Target, the group-specific protein from Bacillales: MLSSNKNGCDDNCPPRPLTENEQSLTFSNCVPVSGTSSTTGNIVFTADPEIDVTMIGSFESTNGVGFNALIVFNSRPSMNLNVPPVDSATFIFNDIREIALFSLVGGQEYTGIFKYKVSFTFEA

Starting minibinder: EKIRILSGEVEFRTKDGVRKFTHKELQRYARENGILIYFPHYEVNENGNLQLRLTKTDREFYIQL

Predicted structure:
């Protein structure tokens, strides 16, 4: 296992200083996901490009059918994350614009759980 | 149509420190202090999945159904 925990930048990592008018929100959620298309993305996350987003996330299959998560960044090439049928795929990224899910085989239904902790910073 | 999930705690950080709110408490705090803030928006997408959207918005608030 390349990561010992889903919280790669743990509680002891100090956040960057905020400027005078910056504010930051951090929250978590755990949501079910499902889809069948291998060509039309199942969008489960989007962020406006000006929002400074950091996410610790994971995908886990719940029906034993693997799937892919395409992570689209604002300023670097997209990354494909394979979610295996029997384990979870965990990531820590900043600069995320969009996350879309794809079935490995068109018409094959995957079901899963998307868990995340998101921090984002904005000016008030 | 916008749907907002009002559950769990939100950590709100400013130059003056960190405070924990429920989503409802943060909305009330922002309204009472005249603060324009982003809120996470949840929408049901074409696959029936709950999509999280982080977007600039007015101080419009929606009740989770």
């Amino acid at each position: 296992m390349l990561s010992s925990n889903k919280n790669g930048c743990d509680d002891n990592c100090p956040p960057r200083p905020l400027t005078e008018n910056e504010q930051s929100l951090t929250f978590s959620n755990c949501v079910p996901v499902s889809g069948t298309s291998s060509t039309t993305g199942n969008i489960v996350f989007t962020a406006d490009p000006e929002i400074d987003v950091t996410m610790i996330g994971s995908f886990e299959s719940t029906n034993g059918v693997g799937f892919n998560a395409l992570i689209v960044f604002n300023s670097r090439p997209s990354m494909n994350l394979n979610v295996p049928p029997v384990d979870s795929a965990t990531f820590i990224f900043n600069d995320i614009r969009e996350i879309a899910l794809f079935s490995l085989v068109g018409g094959q239904e995957y079901t899963g759980i998307f868990k995340y902790k998101v921090s984002f910073t904005f000016e008030a | 149509e916008k749907i907002r999930i009002l559950s769990g705690e939100v950590e709100f950080r400013t130059k003056d420190g960190v405070r924990k709110f429920t989503h409802k408490e943060l909305q009330r705090y922002a309204r009472e202090n005249g603060i324009l803030i982003y809120f996470p928006h949840y929408e049901v997408n074409e696959n029936g999945n709950l999509q999280l959207r982080l977007t600039k918005t007015d101080r419009e608030f929606y009740i989770q159904l």

Nothing was measured in a lab: every structure was predicted, and each edit's effect was judged by computation alone.

## Variant 1: Y42H/L52F

In the starting binder, the first reference, Y42 on strand 4 hydrogen-bonded to target N29 and Y116. L52 on strand 5 lay against target F27, F45 and Y116. In our computational screen, Y42H/L52F was predicted to weaken binding, and it was dropped. The binder could not be placed reliably, so no contacts explained the loss, and neither edit could be singled out.

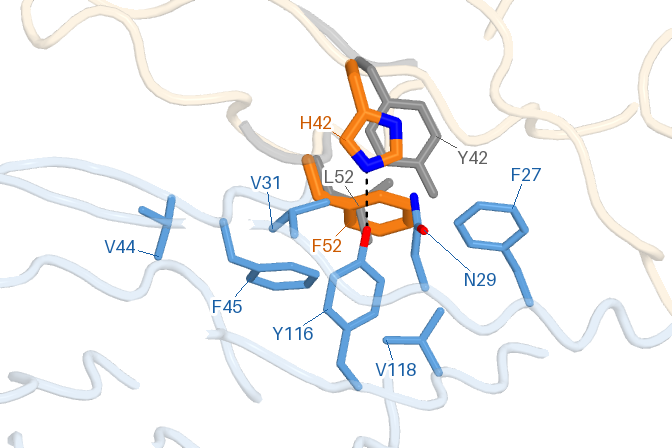
Y42H/L52F near target F27, N29, F45 and Y116, with old side chains gray, new ones orange and target residues blue. These views use one predicted model apiece and draw its polar contacts as dashes; the text follows the consensus of the predictions, so the two can differ.

## Variant 2: F12Y

Binder F12, on strand 2, rested against target Q23 and L25. F12Y was predicted to leave the binder better able to bind, and this variant became the reference. Y12 kept both contacts and added a hydrogen bond to target Q23. The hydroxyl probably supplied a polar partner without sacrificing the ring's packing.

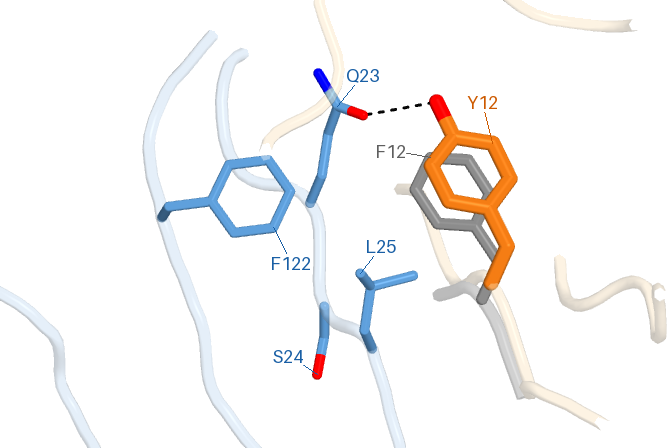
F12Y beside target Q23, S24, L25 and F122.

## Variant 3: Y12M/L54Y

Binder Y12 engaged target Q23 and L25, while L54 on strand 5 sat among target F45, A47 and F120. Computationally, the binder carrying Y12M/L54Y bound far less favorably than the reference, which was retained. No reliable arrangement of the complex emerged. Methionine lacks the tyrosine hydroxyl, and a tyrosine at 54 may have crowded a hydrophobic site, but these possibilities could not be separated.

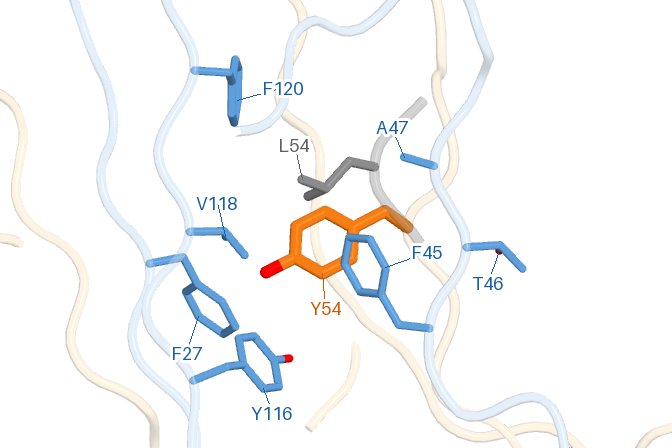
L54Y among target F27, F45, A47, V118 and F120.

## Variant 4: I35V/L54I

Binder I35, in a loop, only grazed target Q23. L54 touched target F45, A47 and F120, and its backbone paired with target T46 and D48. Upon I35V/L54I, the complex was predicted to form more readily, and both edits were carried forward.

V35 stayed peripheral, while I54 kept the leucine's contacts and also reached target I51. Elsewhere, binder V10 gained target F27, binder Y38 gained target D48, and binder P40 shifted from target F120 to L25. Binder K56 lost a backbone hydrogen bond to target D48. Isoleucine suits strands and may have fitted this hydrophobic patch better, though neither edit was tested alone.

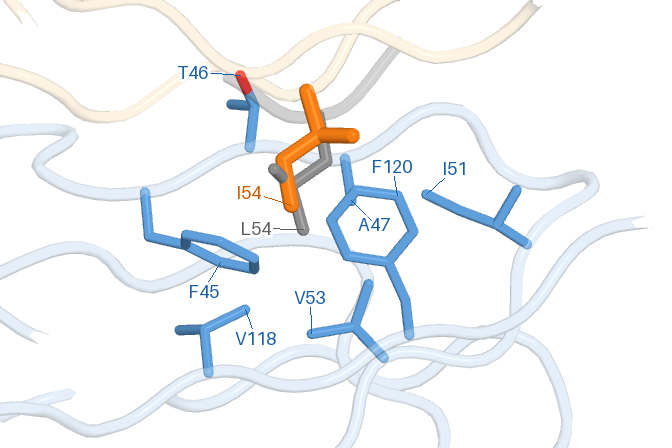
L54I among target F45, A47, I51 and F120.

## Variant 5: K56R

Binder K56, on strand 5, formed a salt bridge with target E50. Applied to the reference, K56R favored binding in the prediction and was kept. R56 lost the salt bridge and only brushed target D48, so its own contacts did not explain the gain.

The benefit may have come from adjustments elsewhere. Binder R4 and T55 gained hydrogen bonds to the target's C30 backbone and D48, respectively, and binder I5 met target N29. Against that, binder P40 lost target L25 and binder Y42 lost its bond to target Y116.

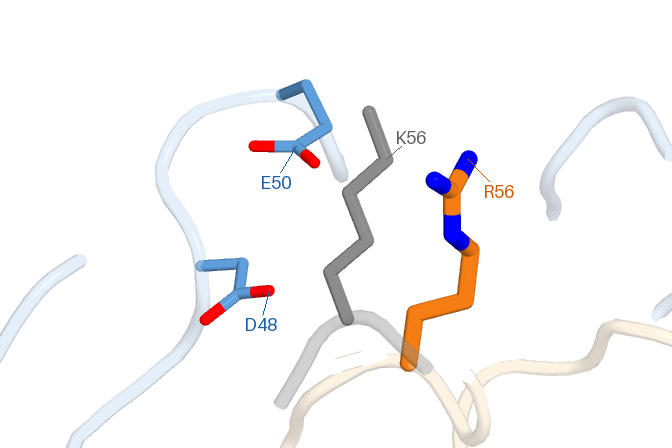
K56R beside target D48 and E50.

## Variant 6: Y12F/Y42H

Binder Y12 and Y42 hydrogen-bonded to target Q23 and N29, respectively. By prediction, the Y12F/Y42H variant probably bound much less strongly, and it was discarded.

F12 still touched target Q23 but lost the hydrogen bond and its contact with target L25, which binder L26 also lost. H42 lay against target F27, N29 and V31 and hydrogen-bonded to target Y116. Undoing the favorable F12Y edit likely contributed, while the histidine's share remained unknown.

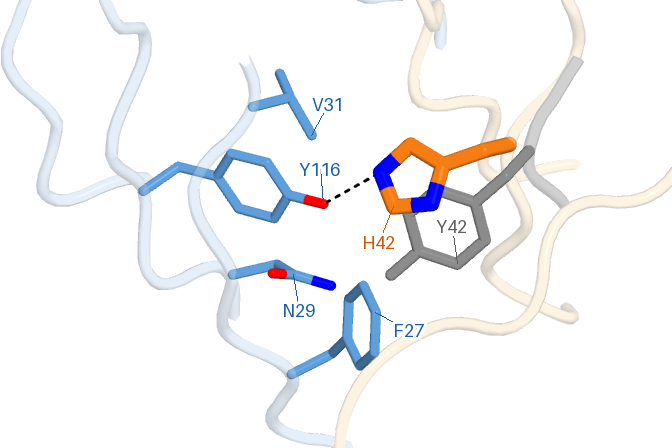
Y42H near target F27, N29, V31 and Y116.

## Variant 7: Y42F

This edit removed only the hydroxyl from binder Y42, which hydrogen-bonded to target N29. Our screen predicted that Y42F would weaken binding, so the reference stood. F42 leaned on target F27 but made no hydrogen bond, and binder R4 lost its bond to the target's C30 backbone. An aromatic ring alone appeared insufficient at this partly polar site.

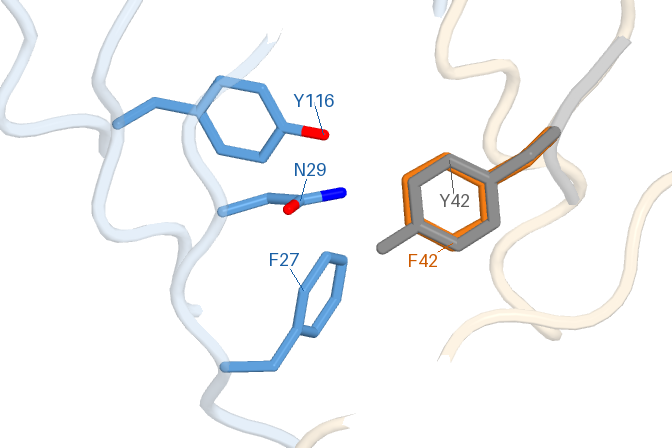
Y42F near target F27, N29 and Y116.

## Variant 8: Q51T

Binder Q51, on strand 5, lay across target I43 and V44 and hydrogen-bonded to target T46. Q51T was predicted to leave the binder less able to bind and was not kept.

T51 touched target I43, V44 and F45, and its hydrogen bond went to the I43 backbone instead. Binder T55 also lost its bond to target D48. Threonine generally suits strands, but glutamine's longer reach to T46 seemed to matter more here.

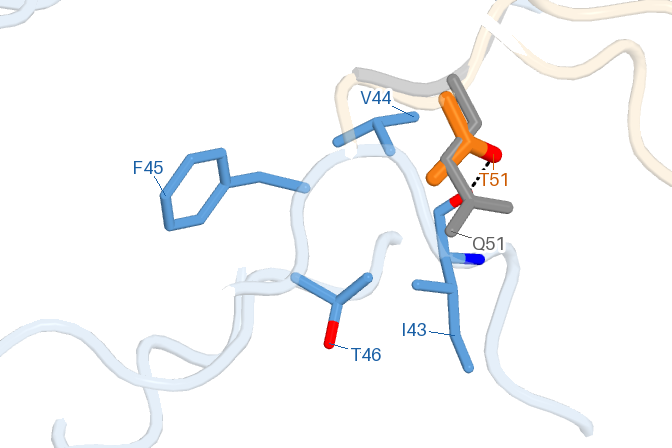
Q51T along target I43, V44, F45 and T46.

## Variant 9: N45D

Binder N45, on strand 4, hydrogen-bonded to target N42 and the backbone of target I43. Computationally, the binder carrying N45D bound more favorably than the reference and replaced it.

D45 made neither bond and only skimmed target N42, so the local contacts did not account for the result. Farther away, binder L6 met target F27 and binder S7 hydrogen-bonded to target N29. Meanwhile, target N29 lost its links to binder I5 and Y42, and target C30 its bond to binder R4. A better seating of the L6 and S7 loop was one possible explanation.

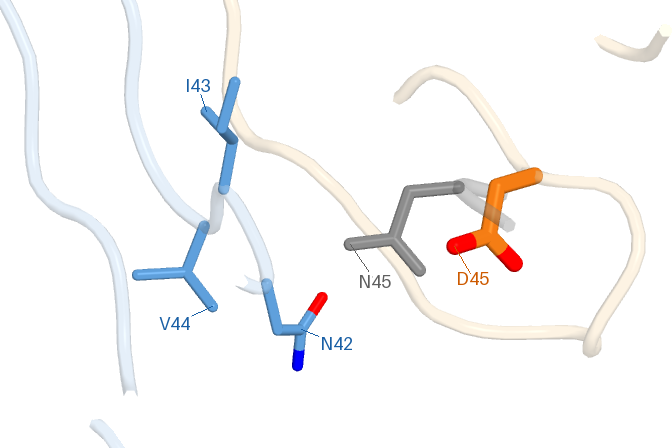
N45D beside target N42, I43 and V44.

## Variant 10: L50K

Binder L50, on strand 5, touched target V31. Upon L50K, the modelled complex formed about as readily, and the reference kept its leucine. K50 still contacted V31, probably because lysine's hydrocarbon stem could stand in for leucine there.

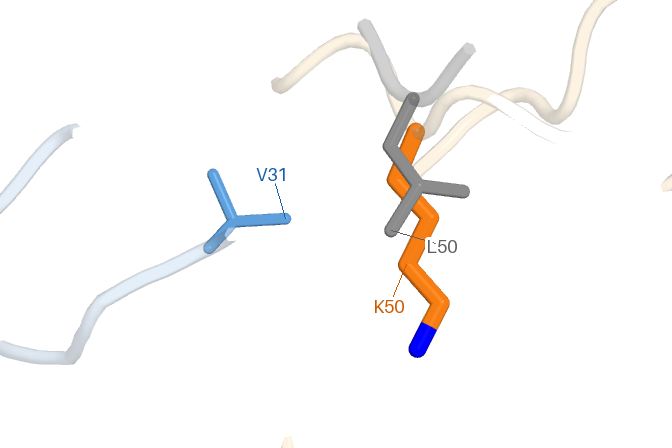
L50K beside target V31.

## Variant 11: L26D

Binder L26, on helix 1, rested against target L25. Applied to the reference, L26D was predicted to strongly disfavor binding and was rejected. D26 had no consistent contact with the target. Binder Y12 also lost target Q23, and binder P40 lost target L25. A short, charged side chain was probably a poor partner for leucine, with the disruption spreading to neighboring contacts.

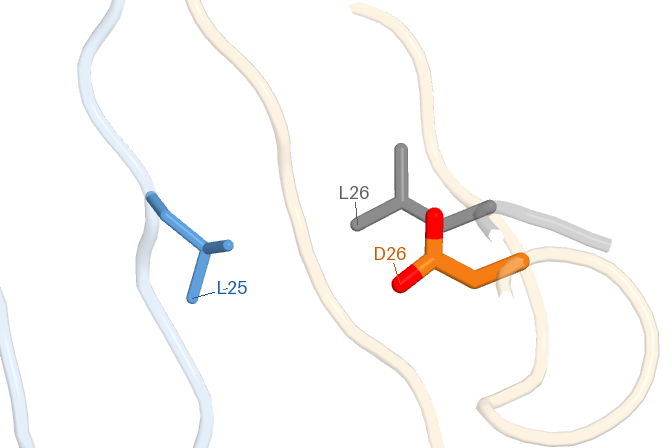
L26D beside target L25.

## Variant 12: Y12L

Binder Y12 covered target Q23 and L25 and hydrogen-bonded to Q23. The Y12L variant was expected to bind less strongly, so tyrosine stayed. L12 touched both target residues but lacked the hydrogen bond. Together with the F12Y result, this suggested that the hydroxyl added something hydrophobic packing alone could not.

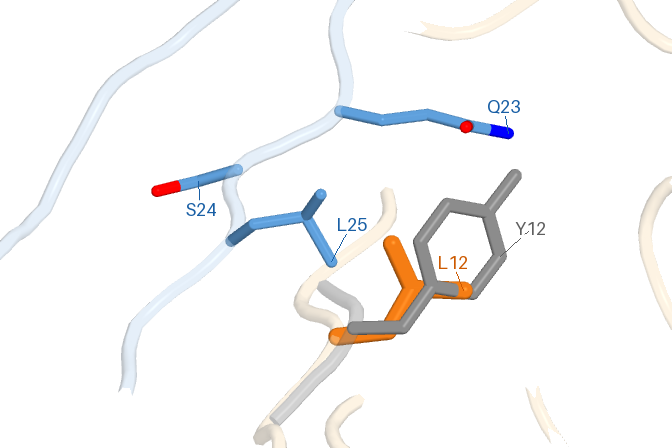
Y12L beside target Q23, S24 and L25.

## Variant 13: L26A

This edit replaced binder L26, the helix contact with target L25, with a small, neutral residue. In our screen, L26A was predicted to weaken binding greatly, and it was dropped.

A26 made no lasting target contact. Binder L6 and V10 lost target F27 and L25, respectively, and new hydrogen bonds from binder E9 and H23 to the target's S28 backbone did not compensate. Since alanine is uncharged, the missing leucine packing probably mattered in L26D too.

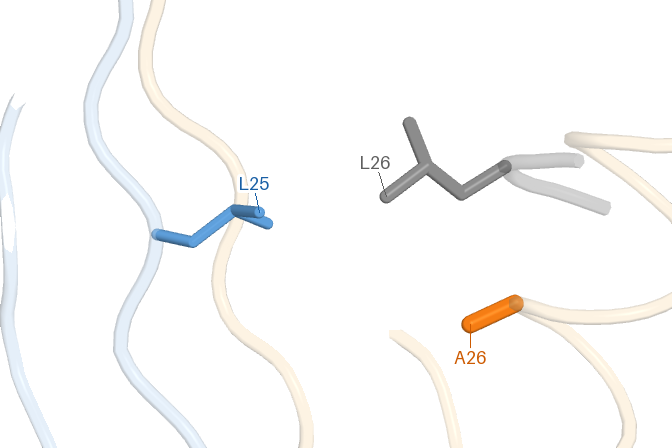
L26A beside target L25.

## Variant 14: L52I

Binder L52 nestled against target F27, F45 and Y116, with its backbone paired to target V44 and T46. L52I was predicted to leave the binder far less able to bind, and the reference was unchanged.

I52 kept the backbone pairing and its contacts with F45 and Y116 but no longer reached F27. Binder L6 and S7 also disengaged from target F27 and N29. Branching closer to the backbone probably left this site less well filled, despite the equal size of the two side chains.

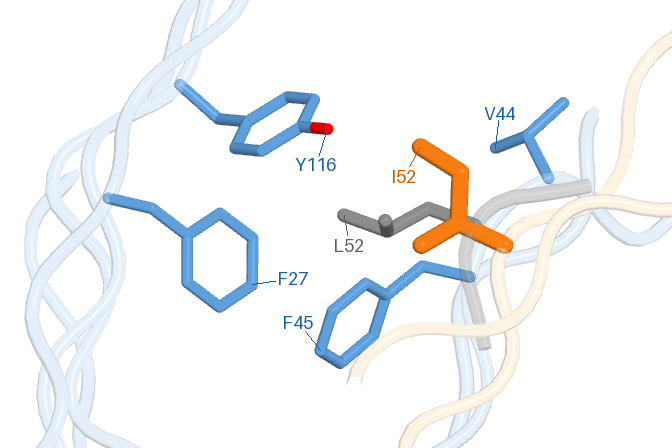
L52I among target F27, V44, F45 and Y116.

## Variant 15: L26I

Binder L26, which lay against target L25, was exchanged for its equally hydrophobic isomer. Computationally, the binder carrying L26I bound far less favorably than the reference and was set aside.

I26 made only glancing contact with L25. Binder L6, S7 and P40 lost interactions with target F27, N29 and L25, respectively. Taken with the aspartate and alanine results, this pointed to a need for leucine's particular shape and reach. Isoleucine's lower helix preference may have added to the cost.

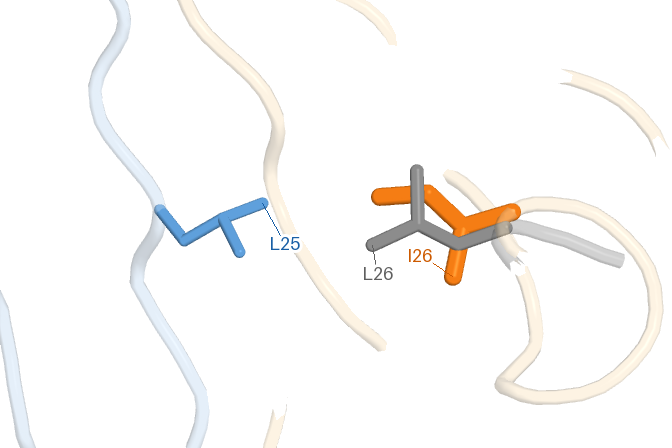
L26I beside target L25.

## Variant 16: Y42N

In this reference, binder Y42 touched target V31 and hydrogen-bonded to target Y116. Upon Y42N, the complex was predicted to form much less readily, and the edit was not kept.

Binder N42 held no consistent target contact, and binder S7 and H23 lost target N29 and F27, respectively. Asparagine is polar but was probably too short to span the gap. Alongside Y42F, this suggested that both the ring's reach and its hydroxyl contributed.

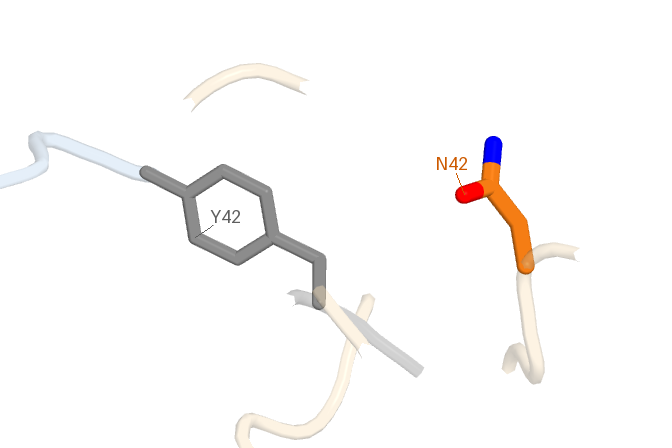
Y42N, with the old binder laid onto the new pose and no target residue near enough to be drawn.

## Final design

The best design was variant 9, which carried F12Y/I35V/N45D/L54I/K56R relative to the start. It was predicted to bind far better than the starting binder, and its interface was modelled with confidence.

Final sequence: EKIRILSGEVEYRTKDGVRKFTHKELQRYARENGVLIYFPHYEVDENGNLQLRITRTDREFYIQL

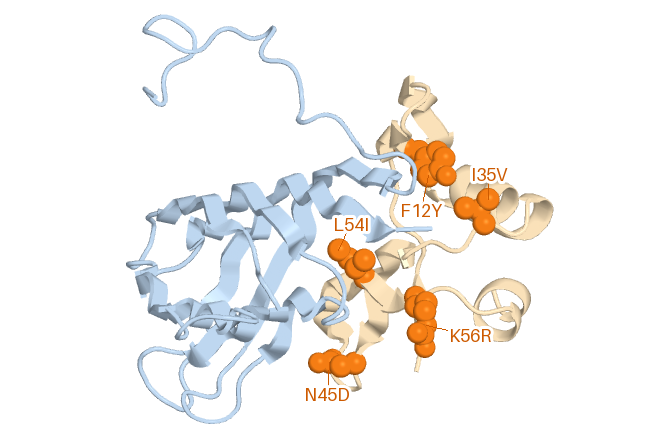
The whole final complex, with the target pale blue, the binder pale orange and side chains that differ from the start as orange spheres.

## What the predictions favored

The predictions favored a binder that paired its backbone with two target strands: binder E11 and R13 with target T26 and S24, and binder L52 and I54 with target V44, T46 and D48.

Closely fitted hydrophobic side chains accompanied this pairing. Leucine was preferred at binder position 26, against target L25, and at 52, against target F27, F45 and Y116. Isoleucine suited position 54, finally touching target F27, F45, I51 and F120, although it was only introduced together with I35V.

At the more polar sites, the predictions favored side chains that could both pack and hydrogen-bond: binder Y12 toward target Q23, binder Y42 toward target Y116 or N29, and binder Q51 toward target T46. Binder D45 and R56 were preferred despite little direct contact, and position 50 accepted leucine or lysine.

The predictions argued against shortening, charging or rebranching binder L26, placing isoleucine at 52 or threonine at 51, and giving up either of those tyrosines. Aromatic residues at 52 and 54 also warranted caution, though each was tried only alongside another edit.